Student: The target is a DUF1653 domain-containing protein from Bacillaceae: MDNKKVKIYRYYKGGIYLVTGKGKQTGTNEEMVIYEDAKGNTWIEPQSTFMADIEVCGVKVPRFEHLGNFYKSN

The starting antibody Fv, numbered sequentially along its heavy (HC) and light (LC) chains, is: VH: QVQLVQSGAEVKKPGASVKVSCKAFGYTFGSDFIHWVRQAPGQGLEWVGWIIFIHGVINYAQKFQGRVTMTRDTSISTAYMELSRLRSDDTAVYYCARSPGDTSKSLALDYWGQGTMVTVSS VL: DIQMTQSPSSVSASVGDRVTIACRASQSIRSKLNWYQQRPGKAPQLLIYAASKLQSGVPSRFSGSGSGTDFTLTINSLQPEDFATYYCQQSRRLPLTFGGGTKLEIK

The two are predicted to dock like this:
């Protein structure tokens, strides 16, 4: 049985998000990140946007900072 | 007024298991992270792990991997930590503490339970 | 893992003094540093989060500063109720890790 690998990220404004998967958008083939917020909602956005840096008070920080990996159990 | 209330003190023999509960009063855990932190007598604080209450997703400190299980019962706003194959150096006060998952305080432990003393002796 | 080193391990001071406690991270934690107070026989309580932000209900004589690897907790006018042990904790990466604590004793 394969355990799904889940990555935990902190959004630059402080919330915690779980990346649960990736995929390609049909038609464009753009790489997409599938992630969940703390309330259990699922979000999908381009990997390029998810992985981007943003500027906060003159300092570039990751928009989503990787905190660690874990495995969901069934 | 948020309160985290933990189950009572436990005395165990080496090789046994202990299960400590942590119940929220004044609110429901919801999207909170429930952390477990222990403190041996006269010692500092040691993070054991967390469970994301709504998701049931866990992360354990490597030291406890294979001996600790964190669970929750969403219907009664209660989190649990079970530690197995106890040994004398597991003697400590075990705290539950929460961190909000949806604010800039993420992973800051802003509410703590009163602690549960677990004593492991032969 | 990110190691957190606190100094001093203990300090004695008088009521009204200004006390400074240091915390150093083994690698940059930016501003993801929290401070806790633990009075004898009690659970820890959050004082400061995000290096410098005061938790609700904490007296303004407490302040935090620093970023990167070096952080400071300051008590500007020490009161008798401040007798406690203080812990720093990083929240940038898992596992969460605490400093070894600083015991503050009132002369």
């Amino acid at each position: 049985m394969d355990n799904k690998k889940v990555k935990i990220y902190r959004y630059y404004k402080g919330g915690i998000y779980l990346v649960t998967g990736k995929g390609k958008q049909t038609g464009t083939n753009e790489e997409m990140v599938i992630y969940e917020d703390a309330k259990g909602n699922t979000w999908i956005e381009p990997q390029s946007t998810f992985m981007a840096d943003i500027e906060v008070c003159g300092v570039k920080v990751p928009r989503f900072e990787h905190l660690g990996n874990f495995y969901k159990s069934n | 007024q948020v309160q985290l209330v933990q189950s009572g003190a436990e005395v165990k023999k080496p090789g046994a298991s202990v299960k400590v509960s942590c119940k929220a009063f004044g609110y429901t855990f919801g999207s909170d992270f429930i952390h477990w932190v222990r403190q041996a007598p006269g010692q500092g604080l040691e993070w054991v792990g967390w469970i994301i209450f709504i998701h049931g997703v866990i992360n354990y400190a490597q030291k406890f991997q294979g001996r600790v299980t964190m669970t929750r019962d969403t219907s009664i706003s209660t989190a649990y930590m079970e530690l197995s194959r106890l040994r004398s150096d597991d003697t400590a006060v075990y705290y539950c503490a929460r961190s909000p998952g949806d604010t800039s305080k993420s992973l800051a432990l802003d509410y703590w339970g009163q602690g549960t003393m677990v004593t492991v002796s032969s | 893992d990110i190691q957190m080193t606190q100094s001093p391990s203990s300090v004695s001071a008088s009521v009204g003094d200004r006390v400074t406690i240091a915390c150093r991270a083994s690698q940059s934690i930016r501003s993801k540093l929290n401070w806790y107070q633990q009075r004898p026989g009690k659970a820890p309580q959050l004082l400061i989060y995000a290096a410098s932000k005061l938790q609700s209900g904490v007296p303004s004589r407490f302040s935090g500063s620093g970023s990167g690897t070096d952080f400071t907790l300051t008590i500007n006018s020490l009161q008798p109720e401040d007798f406690a042990t203080y812990y720093c904790q990083q929240s940038r990466r898992l596992p969460l890790t605490f400093g070894g604590g600083t015991k503050l004793e009132i002369k």

All structures and outcomes here are a model's predictions, plausible but unmeasured.

The first trial changes V to Q at HC position 57 and R to Y at LC position 92. What happens?

Tutor: HC V57 rests on target F70, and LC R92 forms a salt bridge with target E65. Computed binding goes down. No reliable pose emerges, so losing the nonpolar contact or the charge pair is only a possible cause.

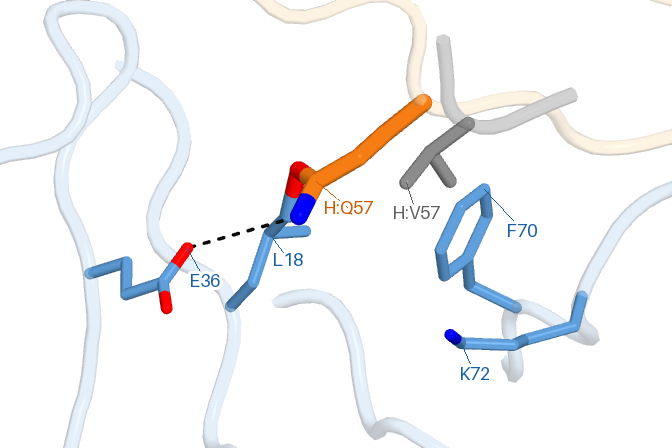
V to Q at HC position 57, old side chain gray and new orange, with target L18, E36, F70 and K72 in blue. Only one of the repeated predictions is pictured each time, with dashes for its possible hydrogen bonds; a bond that most other predictions lack is treated as absent in the text.

Student: What about I to L at HC position 58 and L to V at HC position 107?

Tutor: HC I58 grazes target F70, while HC L107 grazes target R10 and L67. Computed binding holds steady, so the start is kept. HC L58 gains a backbone hydrogen bond with target Y71, but LC R30 loses its salt bridge to target E65, perhaps cancelling the benefit.

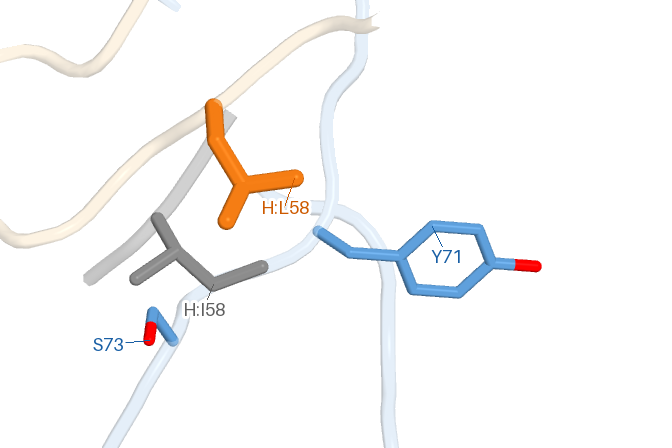
I to L at HC position 58, with target Y71 and S73.

Student: And S to W at HC position 31, with S to M at HC position 106?

Tutor: HC S31 touches target A38; HC S106 hydrogen-bonds to target R10 and touches I16. Computed binding drops. There is no dependable pose to inspect, though the larger side chains may fit poorly.

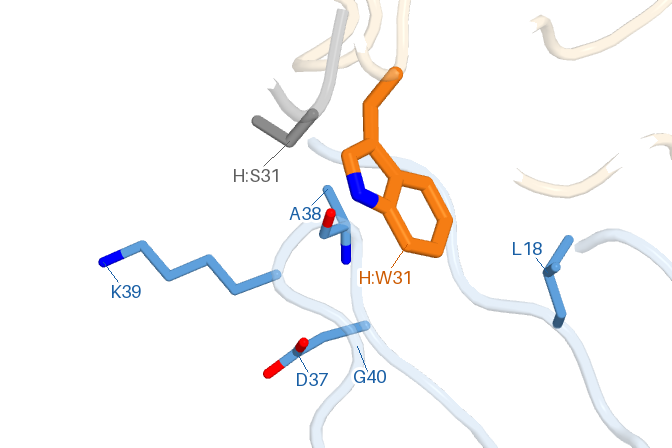
S to W at HC position 31, with target A38, K39 and G40.

Student: How about S to F at HC position 31 and G to T at HC position 101?

Tutor: HC S31 meets target A38, and HC G101 pairs backbones with target I16. Computed binding is about the same, and neither edit stays. HC F31 extends to target K39 and G40 without evident benefit, while HC T101 preserves the backbone bond.

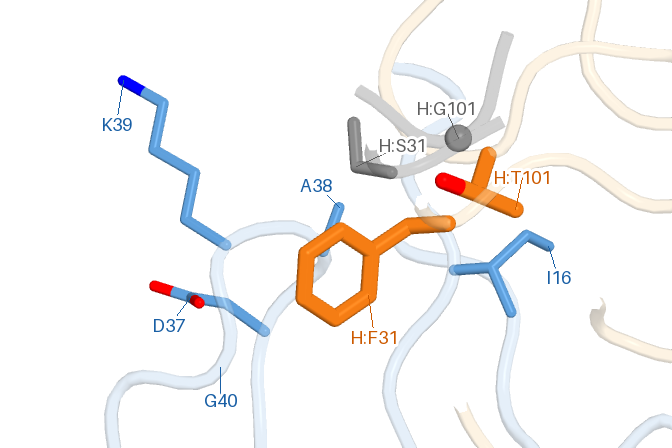
S to F at HC position 31 and G to T at 101, with target I16 and A38.

Student: What of V to M at HC position 57 and T to S at HC position 103?

Tutor: HC V57 lies against target F70, and HC T103 skims target G14 and G15. With computed binding level, the start remains. HC M57 reaches target V6, L18 and K72 instead, apparently an even trade.

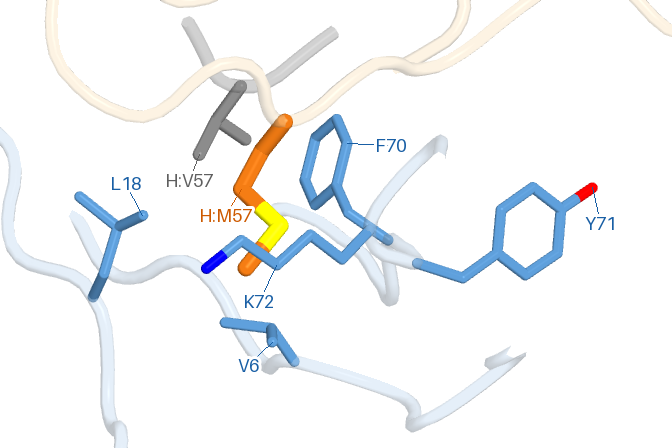
V to M at HC position 57, with target V6, L18, F70 and K72.

Student: And S to G at HC position 31, with I to R at HC position 54?

Tutor: Both old residues meet target A38, HC I54 only faintly. Computed binding goes up sharply, making this the best design so far. HC R54 hydrogen-bonds to target A38's backbone and lies along K39 and G40. Its long polar side chain probably suits this loop, and HC G31 may leave it room, but neither edit is tested alone.

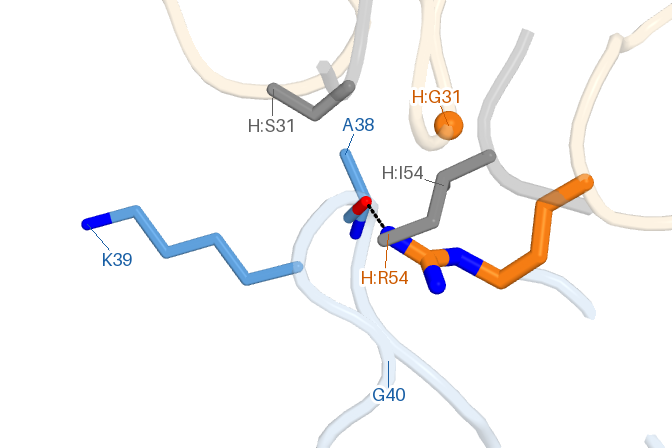
I to R at HC position 54 and S to G at 31, with target A38, K39 and G40.

Student: From there, what about G to M at HC position 31 and H to L at HC position 55?

Tutor: HC G31 brushes target A38; HC H55 touches target L18 and hydrogen-bonds to E36. Computed binding falls steeply. HC L55 keeps the nonpolar contact but cannot make that bond. HC M31 settles on target A38 and may crowd HC R54, which loses target G40.

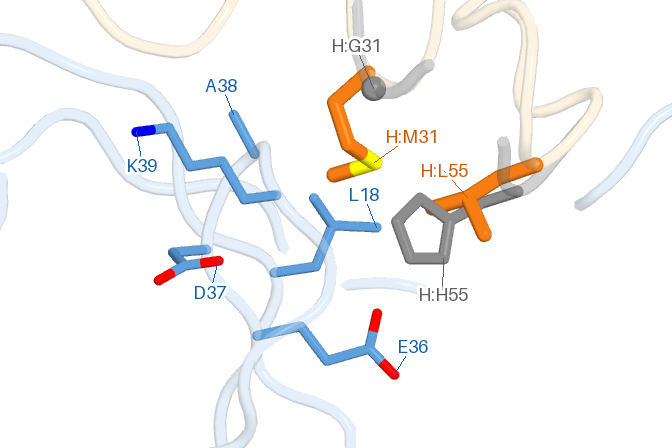
H to L at HC position 55 and G to M at 31, with target L18, E36 and A38.

Student: What follows from G to D at HC position 56 and G to L at HC position 101?

Tutor: These glycines share backbone hydrogen bonds with target S73 and I16, respectively. Computed binding goes down. HC D56 keeps its bond, whereas HC L101 trades its own for contact with target A38, possibly a poor exchange.

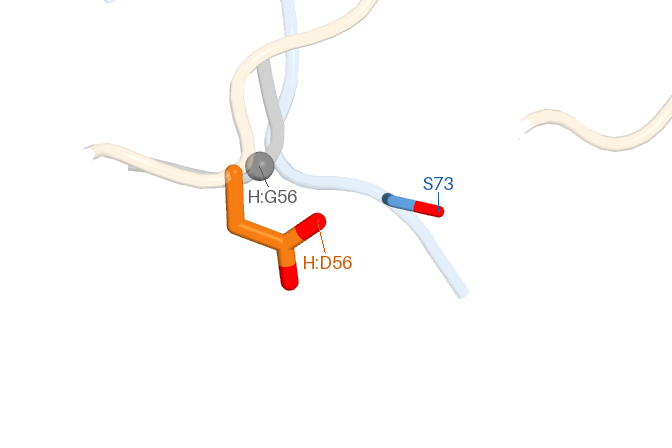
G to D at HC position 56, with target S73.

Student: And I to S at HC position 51, with N to Y at HC position 59?

Tutor: HC I51 just reaches target S73, and HC N59 sits against target F70. The pair lowers computed binding. HC Y59 keeps that contact, but hydrogen bonds from HC R54 and I58 to the target backbone disappear, suggesting that their loop, CDR-H2, shifts.

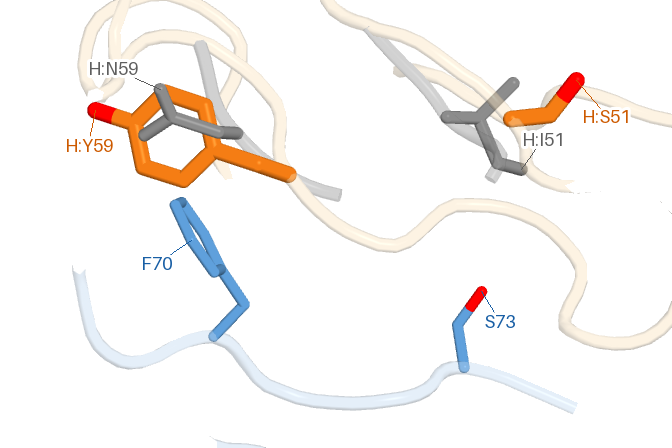
N to Y at HC position 59 and I to S at 51, with target F70 and S73.

Student: How do N to W at HC position 59 and D to Y at HC position 102 fare?

Tutor: HC N59 contacts target F70; HC D102 lightly touches target G15, A38 and K39. Computed binding goes far down. HC W59 still meets target F70, and HC Y102 rests on target A38 and K39. The contacts don't explain the drop, though bulk or losing an acid near lysine could matter.

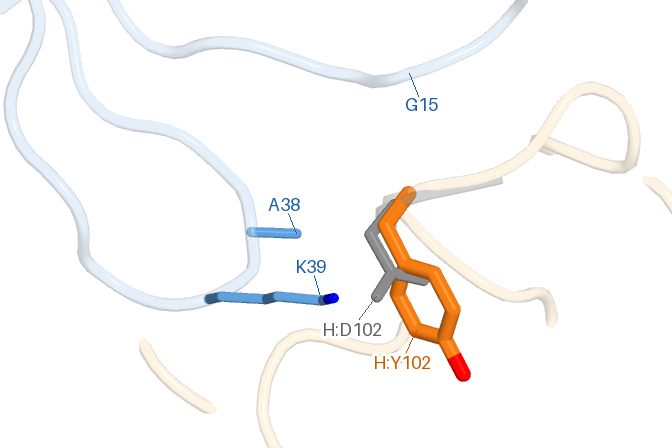
D to Y at HC position 102, with target G15, A38 and K39.

Student: What about T to S at HC position 103 with K to Y at LC position 32?

Tutor: HC T103 skims target G14 and G15, while LC K32 sits against target R10, positive beside positive. Computed binding rises, and both edits carry forward. LC Y32 keeps the contact without the charge, and HC S106 gains a hydrogen bond to target R10. Relieved repulsion is a likely reason, although HC S103 may contribute.

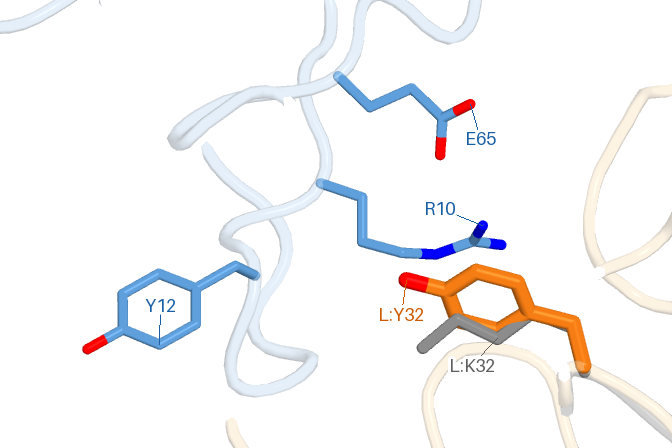
K to Y at LC position 32, with target R10, Y12 and E65.

Student: And H to L at HC position 55, with G to S at HC position 56?

Tutor: HC H55 touches target L18 and bonds to E36; HC G56 pairs backbones with target S73. Computed binding declines. HC S56 adds a bond to target S73, but HC L55 merely rests on target E36 and A38. Both trials with this leucine suffer, suggesting that histidine's hydrogen bond matters.

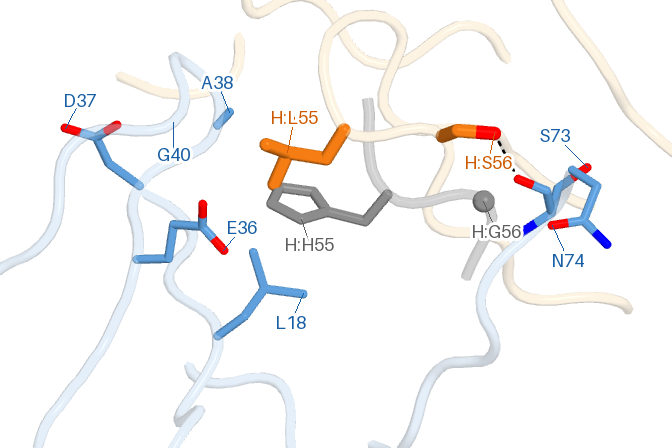
H to L at HC position 55 and G to S at 56, with target E36, A38 and S73.

Student: What comes of I to T at HC position 58 and R to S at LC position 30?

Tutor: HC I58 pairs backbones with target Y71; LC R30 touches target V61 and forms a salt bridge with E65. There is a large fall in computed binding. All those interactions fade, so the antibody probably loosens at two separate anchors.

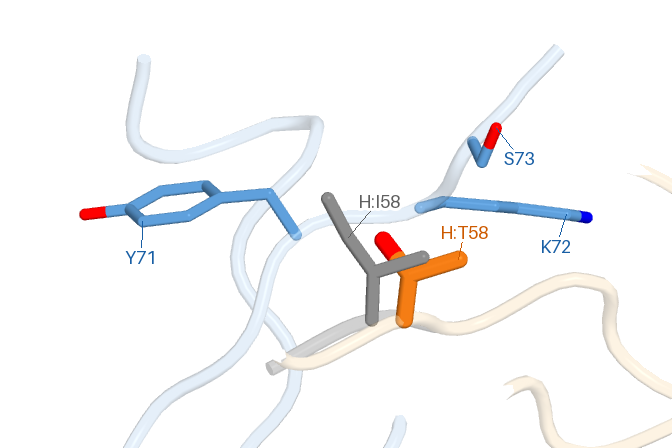
I to T at HC position 58, with target Y71, K72 and S73.

Student: How about I to L at HC position 58 and S to Y at HC position 103?

Tutor: HC I58 lies against target Y71 and S73, and HC S103 grazes target K13 through G15. Computed binding drops sharply. HC L58 keeps the backbone bond but loses packing on target Y71, while HC Y103 presses on target G14 and G15. Leucine is tolerated in an earlier pairing, so tyrosine's bulk is the likelier cause.

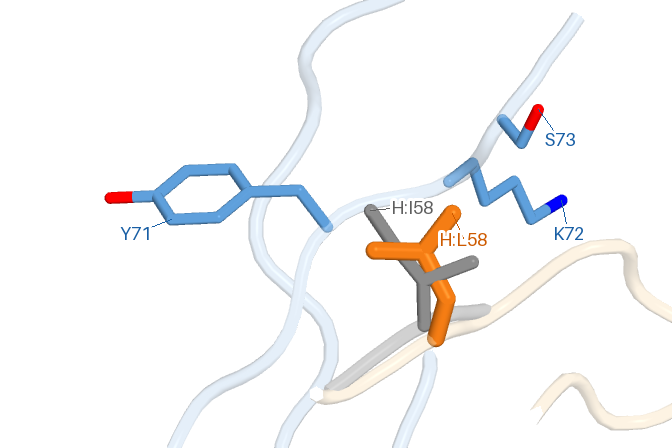
I to L at HC position 58, with target Y71, K72 and S73.

Student: And G to D at HC position 30, with L to F at HC position 107?

Tutor: HC G30 has no lasting contact, and HC L107 brushes target R10 and L67. Computed binding hardly moves, so neither edit is kept. HC F107 rests on target I16 and L67, perhaps offsetting hydrogen bonds lost by HC R54 and S106.

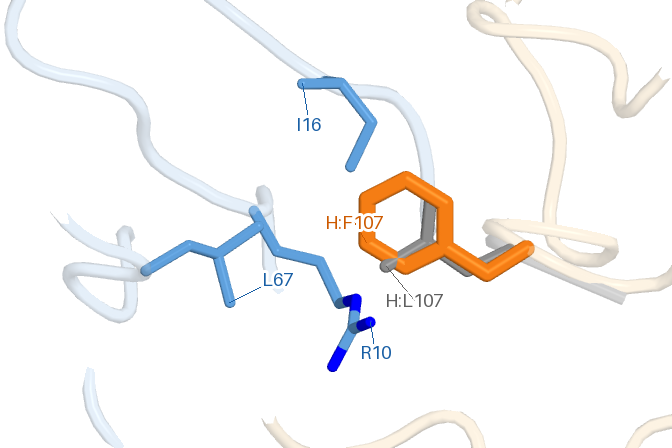
L to F at HC position 107, with target R10, I16 and L67.

Student: What about S to N at HC position 103 and L to V at HC position 107?

Tutor: HC S103 skims target K13 through G15; HC L107 skims target R10 and L67. Computed binding goes down a long way. HC N103 bonds to target G14's backbone, but HC G101 and S106 lose their bonds to target I16 and R10. A larger residue at HC position 103 may displace this loop, CDR-H3.

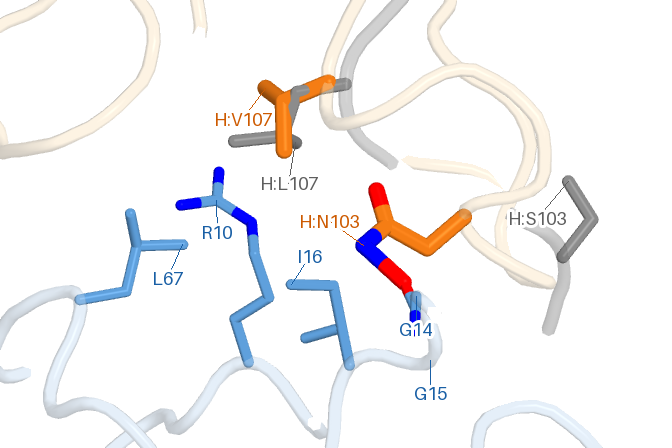
S to N at HC position 103 and L to V at 107, with target R10, G14 and I16.

Student: What happens with N to I at HC position 59 and S to W at HC position 106?

Tutor: HC N59 touches target F70, and HC S106 hydrogen-bonds to target R10 and G14. Computed binding plunges. HC I59 adds contact with target I8, but HC W106 loses both bonds and only grazes target Y12 and K13. It is probably too large for serine's niche.

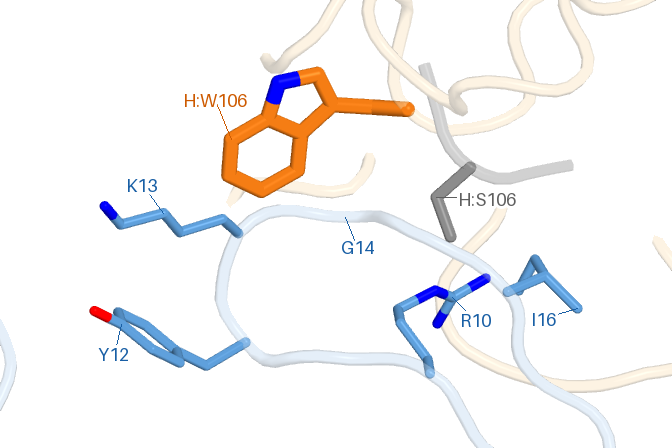
S to W at HC position 106, with target R10, Y12, K13 and G14.

Student: And F to E at HC position 33, with I to V at HC position 51?

Tutor: HC F33 rests on target I16, and HC I51 brushes target S73. Computed binding goes up, and both edits stay. HC E33 still meets target I16, while HC V51 has no persistent contact. HC I52 moves from target L18 to I8, and HC S106 switches its hydrogen bonding to target G15's backbone. The loops may settle better, but the contacts give no clear explanation.

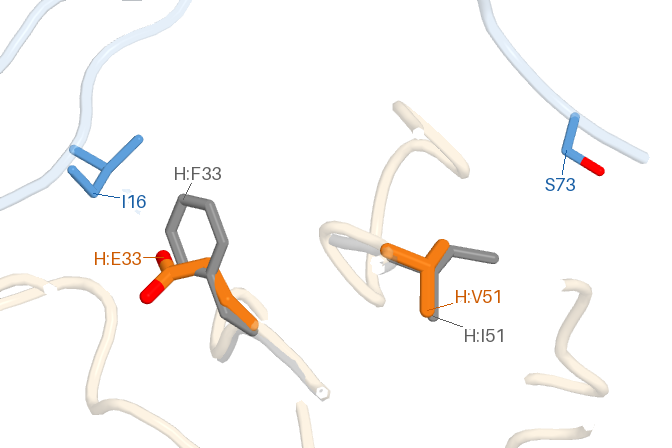
F to E at HC position 33 and I to V at 51, with target I16 and S73.

Student: Which design is best overall?

Tutor: That last one, with computed binding far above the start. It carries HC G31, E33, V51, R54 and S103, plus LC Y32: VH: QVQLVQSGAEVKKPGASVKVSCKAFGYTFGGDEIHWVRQAPGQGLEWVGWVIFRHGVINYAQKFQGRVTMTRDTSISTAYMELSRLRSDDTAVYYCARSPGDSSKSLALDYWGQGTMVTVSS VL: DIQMTQSPSSVSASVGDRVTIACRASQSIRSYLNWYQQRPGKAPQLLIYAASKLQSGVPSRFSGSGSGTDFTLTINSLQPEDFATYYCQQSRRLPLTFGGGTKLEIK

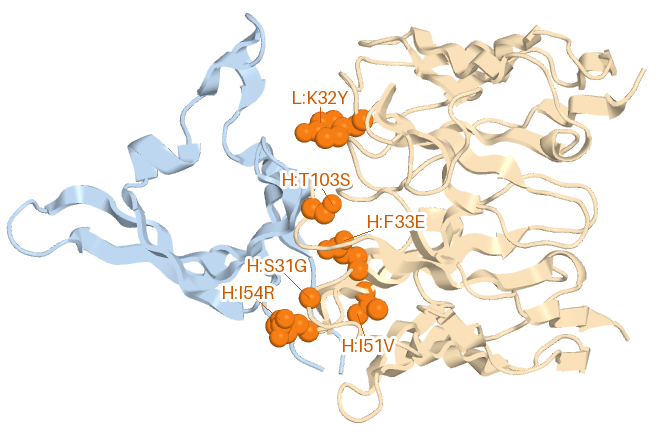
The final complex, target pale blue and binder pale orange, with side chains that differ from the start as orange spheres.

Student: What does this target want from a binder?

Tutor: The predictions, all from paired edits, favor a CDR-H2 with polar and nonpolar parts. HC R54 and H55 hydrogen-bond to target A38 and E36, while nonpolar HC W50, I52 and V57 cover target V6, I8 and F70. HC G56 and I58 pair backbones with target S73 and Y71.

In CDR-H3, they favor small residues at HC positions 101, 103 and 106, which bond to the backbone of target G15 and I16. They also favor arginines at LC positions 30, 92 and 93 around target E65, with an uncharged LC Y32 against target R10.

The edits to avoid appear to be leucine at HC position 55 or 101, large or nonpolar replacements for HC N59, bulk at HC positions 103 and 106, and removal of the arginines facing target E65. Extra contact seldom seems to repay a lost hydrogen bond.